# Designing a minibinder against a folate synthase

The site considered here poses a mixed chemical problem. It combines a β-strand, whose backbone offers hydrogen bonds, with helices on which nonpolar side chains lie among arginines and lysines. A binder has to cover the nonpolar surface while accommodating the charges beside it. The target is dihydrofolate synthase / folylpolyglutamate synthase from Bacilli, and the binder is a 63-residue miniprotein. All structures and changes in binding come from a computational model of the interface, and none is measured.

Target sequence: MDGAHNPHAIKALLATLQERFADYRKEILFTCIKTKALEDMLDLLGAMPDTELTLTHFDDSRATDENVLEEAAKSRNLSYQGWQDFLEQKLTDKKEEKQTVRIVTGSLYFLSQVRAYLMERKNENGYTKD

Starting design: QSKPYFFFASEGGKAVPLLLYVDGEPVFSKKERKSIQELLESTKDPEARELIKGFIKFHDENQ

Folding the sequences together gives this model.
């Protein structure tokens, strides 16, 4: 119950994506904490059709080492990108384009950093409330 | 246009969507909110509990 990904959880994620987004092009940003199951999870993610998989690293002592993720991406011909850069990318609306859904997944610790980032950006955009 | 979507998978093979946007609109259901709440209720580690509470708050503030 530590919020870490494992192959069983990845299978459940993929089943959900197939059920909800079968007709979508999928962009997945993935990272994880240190594990012996990384290759198994990447095999599962890589088998999903209409999917572009990007690996990333996050700044936490529990995180899988950056060079391990970068080498895994290289050996599998996957993109490797900073997660903030991934989040800032805009999809262009085009008449002929397939609908795209973006999935950002990783451990609870990674996703908590992503949430904090999104909250800080909201505050920076000149928003004040009472 | 599409926005990032966040999924978190719990121990035991259950995938719990933490945030979902499609075409610039949040896609949030009471079922998904309930699943996150159930994850919290079954989580004992204090750090993990606080993180899950943060996601619940994030969802509720963005409805």
């Amino acid at each position: 119950m530590d919020g870490a990904h494992n192959p069983h959880a990845i299978k459940a994620l993929l089943a959900t994506l197939q059920e909800r987004f079968a007709d979508y092009r999928k962009e997945i940003l993935f990272t994880c904490i240190k594990t012996k199951a990384l290759e198994d999870m990447l095999d599962l993610l890589g088998a999903m059709p209409d999917t572009e998989l990007t690996l990333t690293h996050f700044d936490d002592s529990r995180a899988t080492d950056e060079n391990v993720l970068e080498e895994a991406a290289k050996s599998r011909n996957l993109s490797y990108q900073g997660w903030q850069d991934f989040l800032e990318q805009k999809l262009t609306d085009k008449k002929e384009e397939k609908q795209t859904v973006r999935i950002v997944t990783g451990s609870l610790y990674f996703l908590s950093q992503v949430r904090a980032y999104l909250m800080e950006r909201k505050n920076e955009n000149g928003y004040t409330k009472d | 246009q599409s926005k990032p979507y966040f999924f978190f998978a719990s121990e035991g093979g259950k995938a719990v969507p933490l945030l979902l946007y499609v075409d610039g609109e949040p896609v949030f259901s009471k079922k998904e909110r309930k699943s996150i709440q159930e994850l919290l209720e079954s989580t004992k580690d204090p750090e993990a509990r606080e993180l899950i509470k943060g996601f619940i708050k994030f969802h509720d503030e963005n409805q």

Each variant is made from the current lead, initially the starting design, and compared with it. Substitutions always refer to the binder.

## The first strand and the second helix

The variant carrying F6N and F7L shows essentially no change in predicted affinity. Both first-strand phenylalanines originally only graze the target. In a shifted pose, binder N6 forms backbone hydrogen bonds with target R102 and V104, and binder L7 rests against target V104, L111 and R115. Binder F58 loses its contact with target R115, so gains and losses may cancel. Neither substitution is kept.

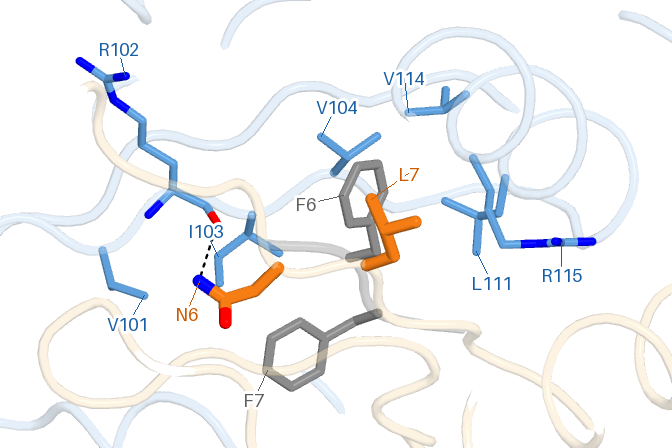
F6N and F7L beside target R102, V104, L111 and R115, with old side chains in gray, new ones in orange and target residues in blue. Only one of the repeated predictions is pictured each time, with dashes for its possible hydrogen bonds; the description keeps to bonds found in a majority of the models.

Predicted affinity after S2D stands about level with that of the current lead. The serine, in the N-terminal loop, has no persistent contact, and the aspartate only brushes target K90, without forming a salt bridge. The serine stays.

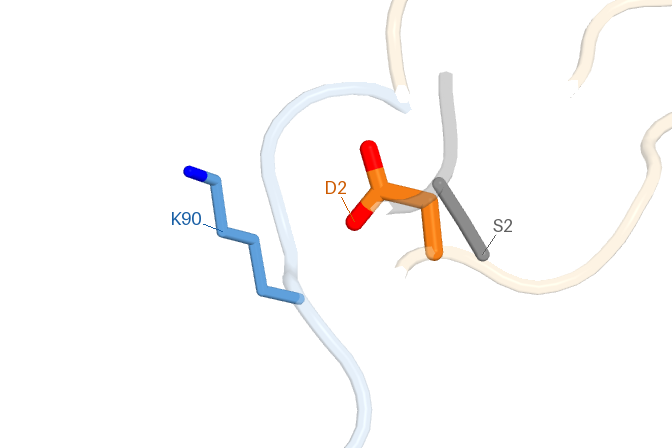
S2D near target K90, with the old binder laid onto the new pose.

With F55D and N62Q, modelled binding drops sharply. In the lead's second helix, F55 lies against target L108, L111, S112 and R115, while N62 hydrogen-bonds to target K122. The variant cannot be placed reliably and is set aside. Putting a carboxylate against leucines is the likelier cost, although the two substitutions are not separated.

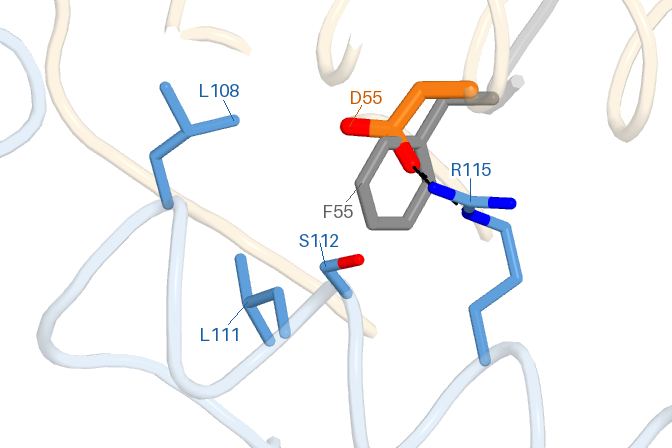
F55D with target L108, L111, S112 and R115.

The binder with F6M is predicted to be comparable to the current lead. Where phenylalanine skims target V104, methionine contacts target F21, V101 and I103, and its backbone pairs with target R102 and V104. These added contacts bring no clear benefit, and the substitution is not adopted.

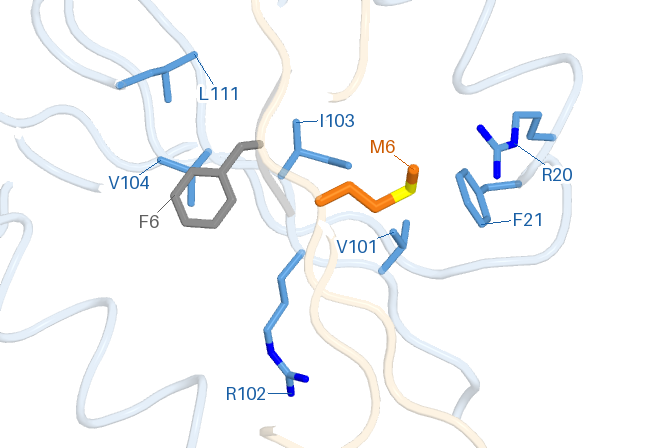
F6M beside target F21 and the strand from V101 to V104.

G54Y destabilizes the modelled complex. This second-helix glycine scarcely reaches target R115. Tyrosine does lie against the arginine, but neighbouring binder F55 loses target L108. The new contact may come at the expense of a better one, and the glycine is retained.

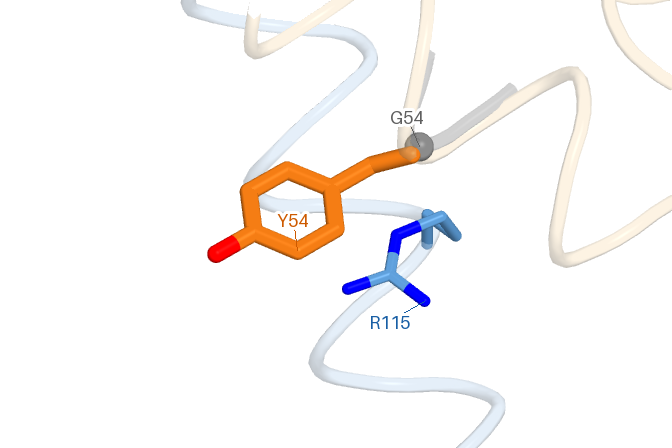
G54Y next to target R115.

Combining A48T and F55M in the second helix gives a predicted loss in affinity. The alanine has only marginal contact with target L108, and no dependable pose emerges for the variant. Methionine is nonpolar but may not reproduce the broad face of the F55 ring, while β-branched threonine tends to suit helices poorly. Either could be responsible, and both are dropped.

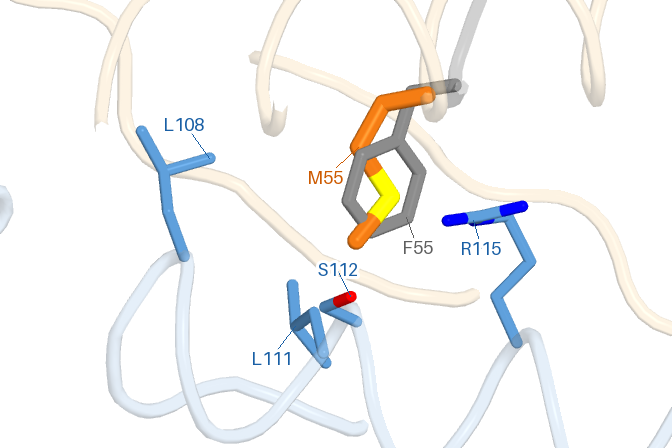
F55M with target L108, L111, S112 and R115.

## The binder's strands and the loop between them

After Y5Q and F6H, computed affinity stands below that of the current lead. Binder Y5 normally rests on target R102, beside the lightly engaged F6. The variant has no trustworthy pose, so its contacts offer no explanation. Since position 6 tolerates polar asparagine in an earlier variant, suspicion falls somewhat more on the loss of the tyrosine. The lead is unchanged.

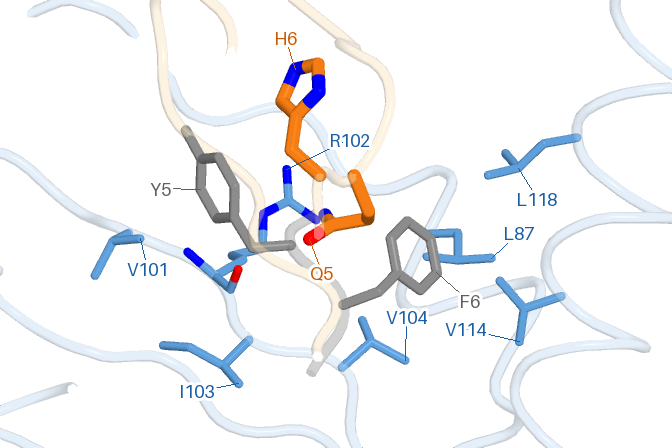
Y5Q and F6H near target V101 to V104, with the variant laid onto the earlier design's pose.

When F6V is paired with L18K, predicted binding falls steeply. The lead's L18, on the second strand, meets target L111, whereas its F6 contributes little contact. The variant's placement is again uncertain, but a charge in place of a leucine–leucine contact is a plausible cause. The pair is discarded.

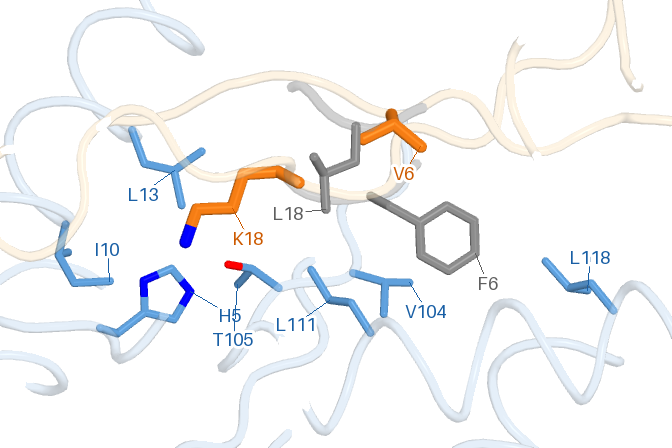
F6V and L18K with target residues including V104 and L111, the variant laid onto the earlier design's pose.

The binder with K3I and A9P is predicted to bind far more strongly, and becomes the current lead. At the start of the first strand, a lysine that just reaches target R102 gives way to an isoleucine lying along target T100, V101 and R102. Isoleucine favors strands and removes a positive charge near the arginine. In the following loop, alanine grazes target H5, whereas proline meets target L111 and may stiffen the backbone.

The pose shifts, bringing binder F6 onto target V101 and binder F8 onto target I103, while binder L18 and F55 give up target L111 and L108, respectively. The gain cannot be assigned to either substitution alone.

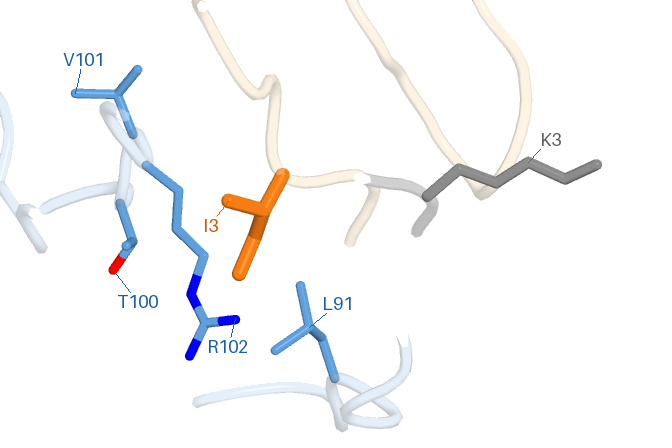
K3I with target L91, T100, V101 and R102, the old binder laid onto the new pose.

K14R strongly destabilizes the predicted complex. Lysine and arginine carry the same charge, and both make only glancing contact with target A12 from this loop, so local chemistry does not explain the result. The pose moves, however, and binder I3, F7 and P9 lose target V101, L87 and L111, respectively. The lysine remains.

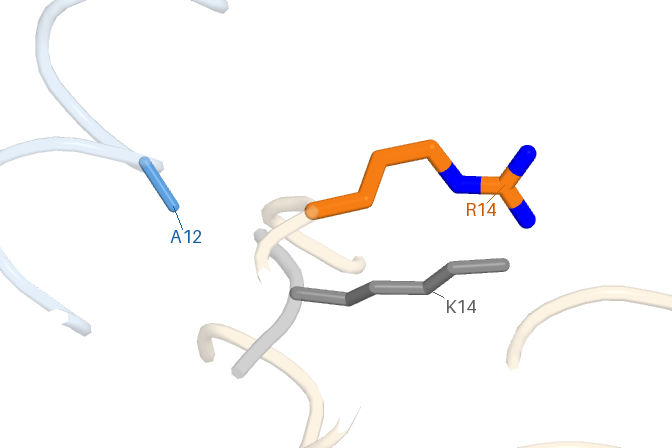
K14R near target A12.

## The helical contact and the N-terminal segment

The variant carrying L51A and G54D shows a large loss in predicted affinity. Binder L51 spans target L108 and Y109, but alanine keeps only L108. Aspartate turns the faint contact at position 54 into a salt bridge with target R115, while binder I3, P4 and Y5 each lose a nonpolar contact. An ion pair apparently does not make up for the lost packing, and the lead stands.

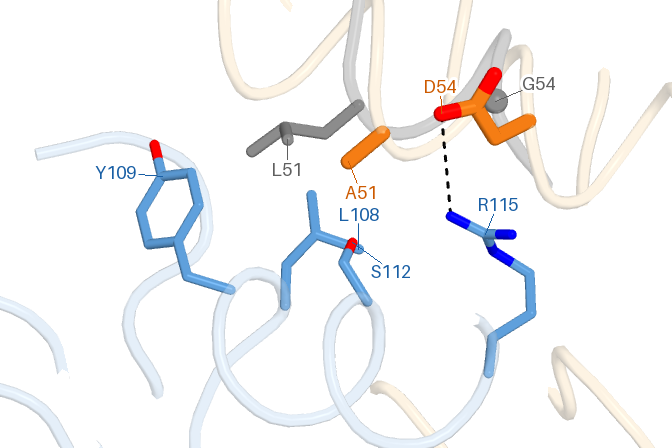
L51A and G54D with target L108, Y109, S112 and R115.

Computed affinity after P4M stands above that of the current lead, which this variant replaces. The first-strand proline touches target V101 and pairs through its backbone with target R102. Methionine instead reaches target F86, L87, K90, L91, R102 and V104, and its long, flexible side chain probably fills the space between target helix and strand. As the pose adjusts, binder Y5 leaves target L87 and L91, and binder S2 gains hydrogen bonds to the backbone of target K90 and L91.

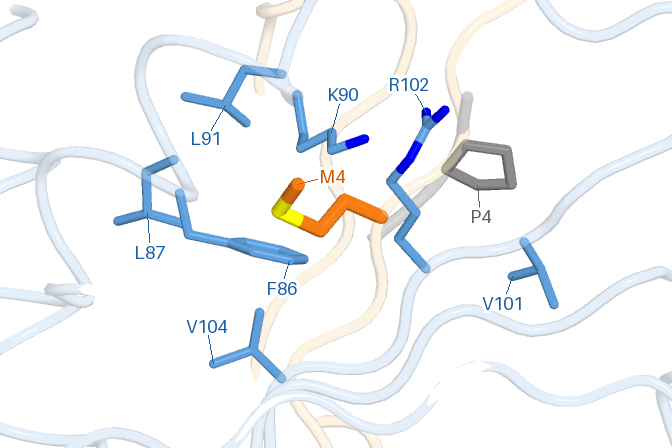
P4M among target F86, L87, K90, L91, V101, R102 and V104.

With L51K and F55Q, modelled binding declines markedly. Lysine keeps the leucine's contacts with target Y109 and S112 but loses L108. Glutamine hydrogen-bonds to target R115 but gives up the phenylalanine's contacts with L111 and S112. Both target leucines thus lose a nonpolar partner, which the new hydrogen bonds seem unable to offset. Neither substitution is carried forward.

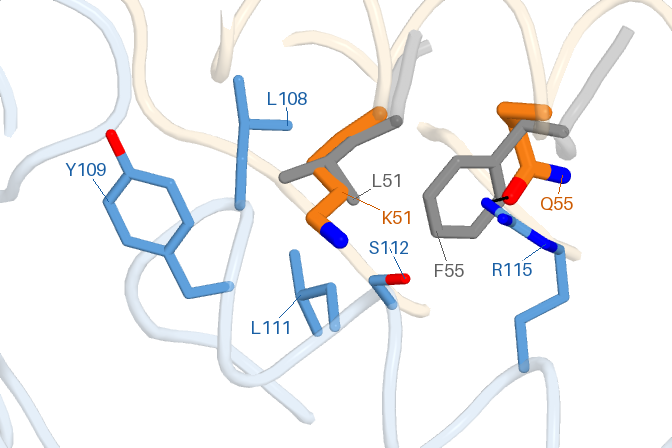
L51K and F55Q facing target L108, Y109, L111, S112 and R115.

The binder with Y5W and A48E is a stronger predicted partner and takes over as the current lead. Tryptophan preserves the tyrosine's contact with target F21 and its backbone pairing with R102 and V104, but loses target V101 and a hydrogen bond to R20. Glutamate rests on target L108, which alanine hardly reaches, although it also approaches the like charge of target D2. Elsewhere, binder E11, P26 and F58 gain contacts with target G3, K122 and L118, respectively. These mixed changes do not reveal which substitution helps.

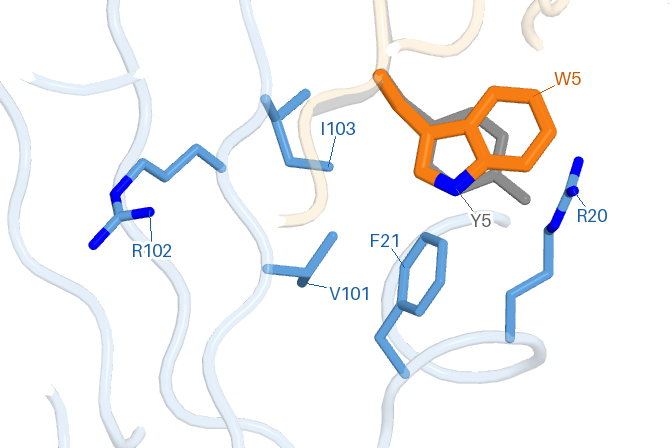
Y5W with target R20, F21, V101, R102 and I103.

## The binder's loops

Together, F8K and P9E greatly destabilize the modelled complex. Binder F8, in the first strand, contacts target D2, L108 and L111, whereas lysine reaches G3 and L108. Binder P9 by now nestles against target A4, A9, I10 and L13, of which glutamate keeps only A9. Binder F7 also loses target T16 and L17. Charged side chains appear ill suited to these largely nonpolar surroundings, and the lead is retained.

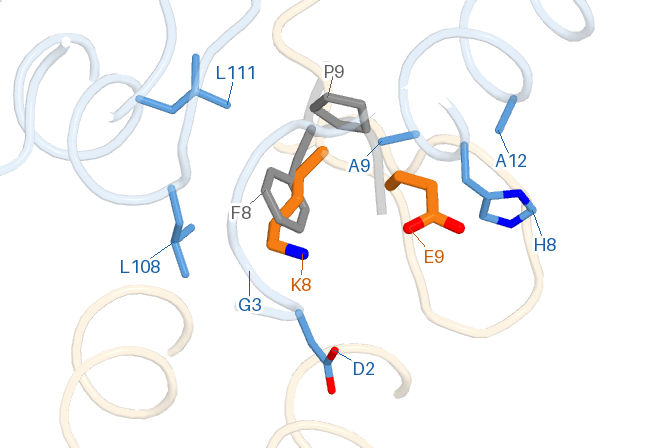
F8K and P9E near target D2, G3, A9, L108 and L111.

The variant combining P9E with G24I shows a large predicted loss in affinity. Glutamate again keeps only target A9. Binder G24 forms a backbone hydrogen bond with target L91, but isoleucine makes no lasting contact, perhaps because this loop needs a conformation accessible to glycine. Binder S2 also loses its hold on target K90, L91 and T92. The variant is rejected, and the recurrence of P9E implicates that substitution without isolating it.

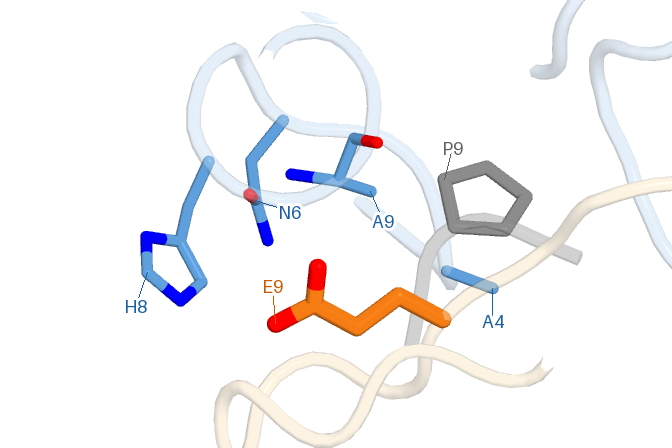
P9E near target A4, N6, H8 and A9, with the old binder laid onto the new pose.

## The interface as a whole

The best design carries K3I, P4M, Y5W, A9P and A48E. It is predicted to bind far better than the starting design, with a confidently modelled interface.

Final design: QSIMWFFFPSEGGKAVPLLLYVDGEPVFSKKERKSIQELLESTKDPEERELIKGFIKFHDENQ

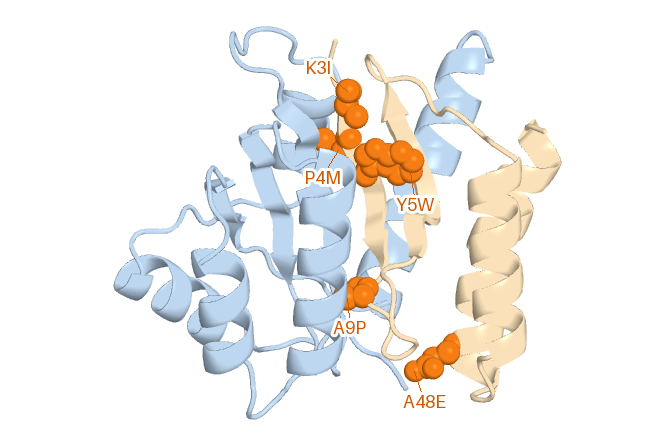
The final complex, with the target in pale blue, the binder in pale orange and side chains that differ from the start as orange spheres.

The predictions favor a binder strand that pairs with the backbone of target R102 and V104 and presents nonpolar side chains on both faces. Binder I3 lies on target V101, and W5 and F7 meet target F21. On the other face, the long side chain of binder M4 reaches target F86, L87 and L91, the only gain traced to a single substitution. Binder F8 covers target L108 and L111, and compact P9 fits against target I10 and L13. Position 6 is more permissive, at least in the starting design.

In the second helix, the predictions favor leucine at 51 and phenylalanine at 55 over the target surface from L108 to R115. The loops are best left with K14 and probably G24. Variants that put charged or polar residues at binder positions 8, 9, 18, 51 or 55 all fare much worse in the model, though each carries another substitution. Enlarging G54 to reach target R115 is also disfavored, and new salt bridges or hydrogen bonds appear to be a poor exchange for established nonpolar packing.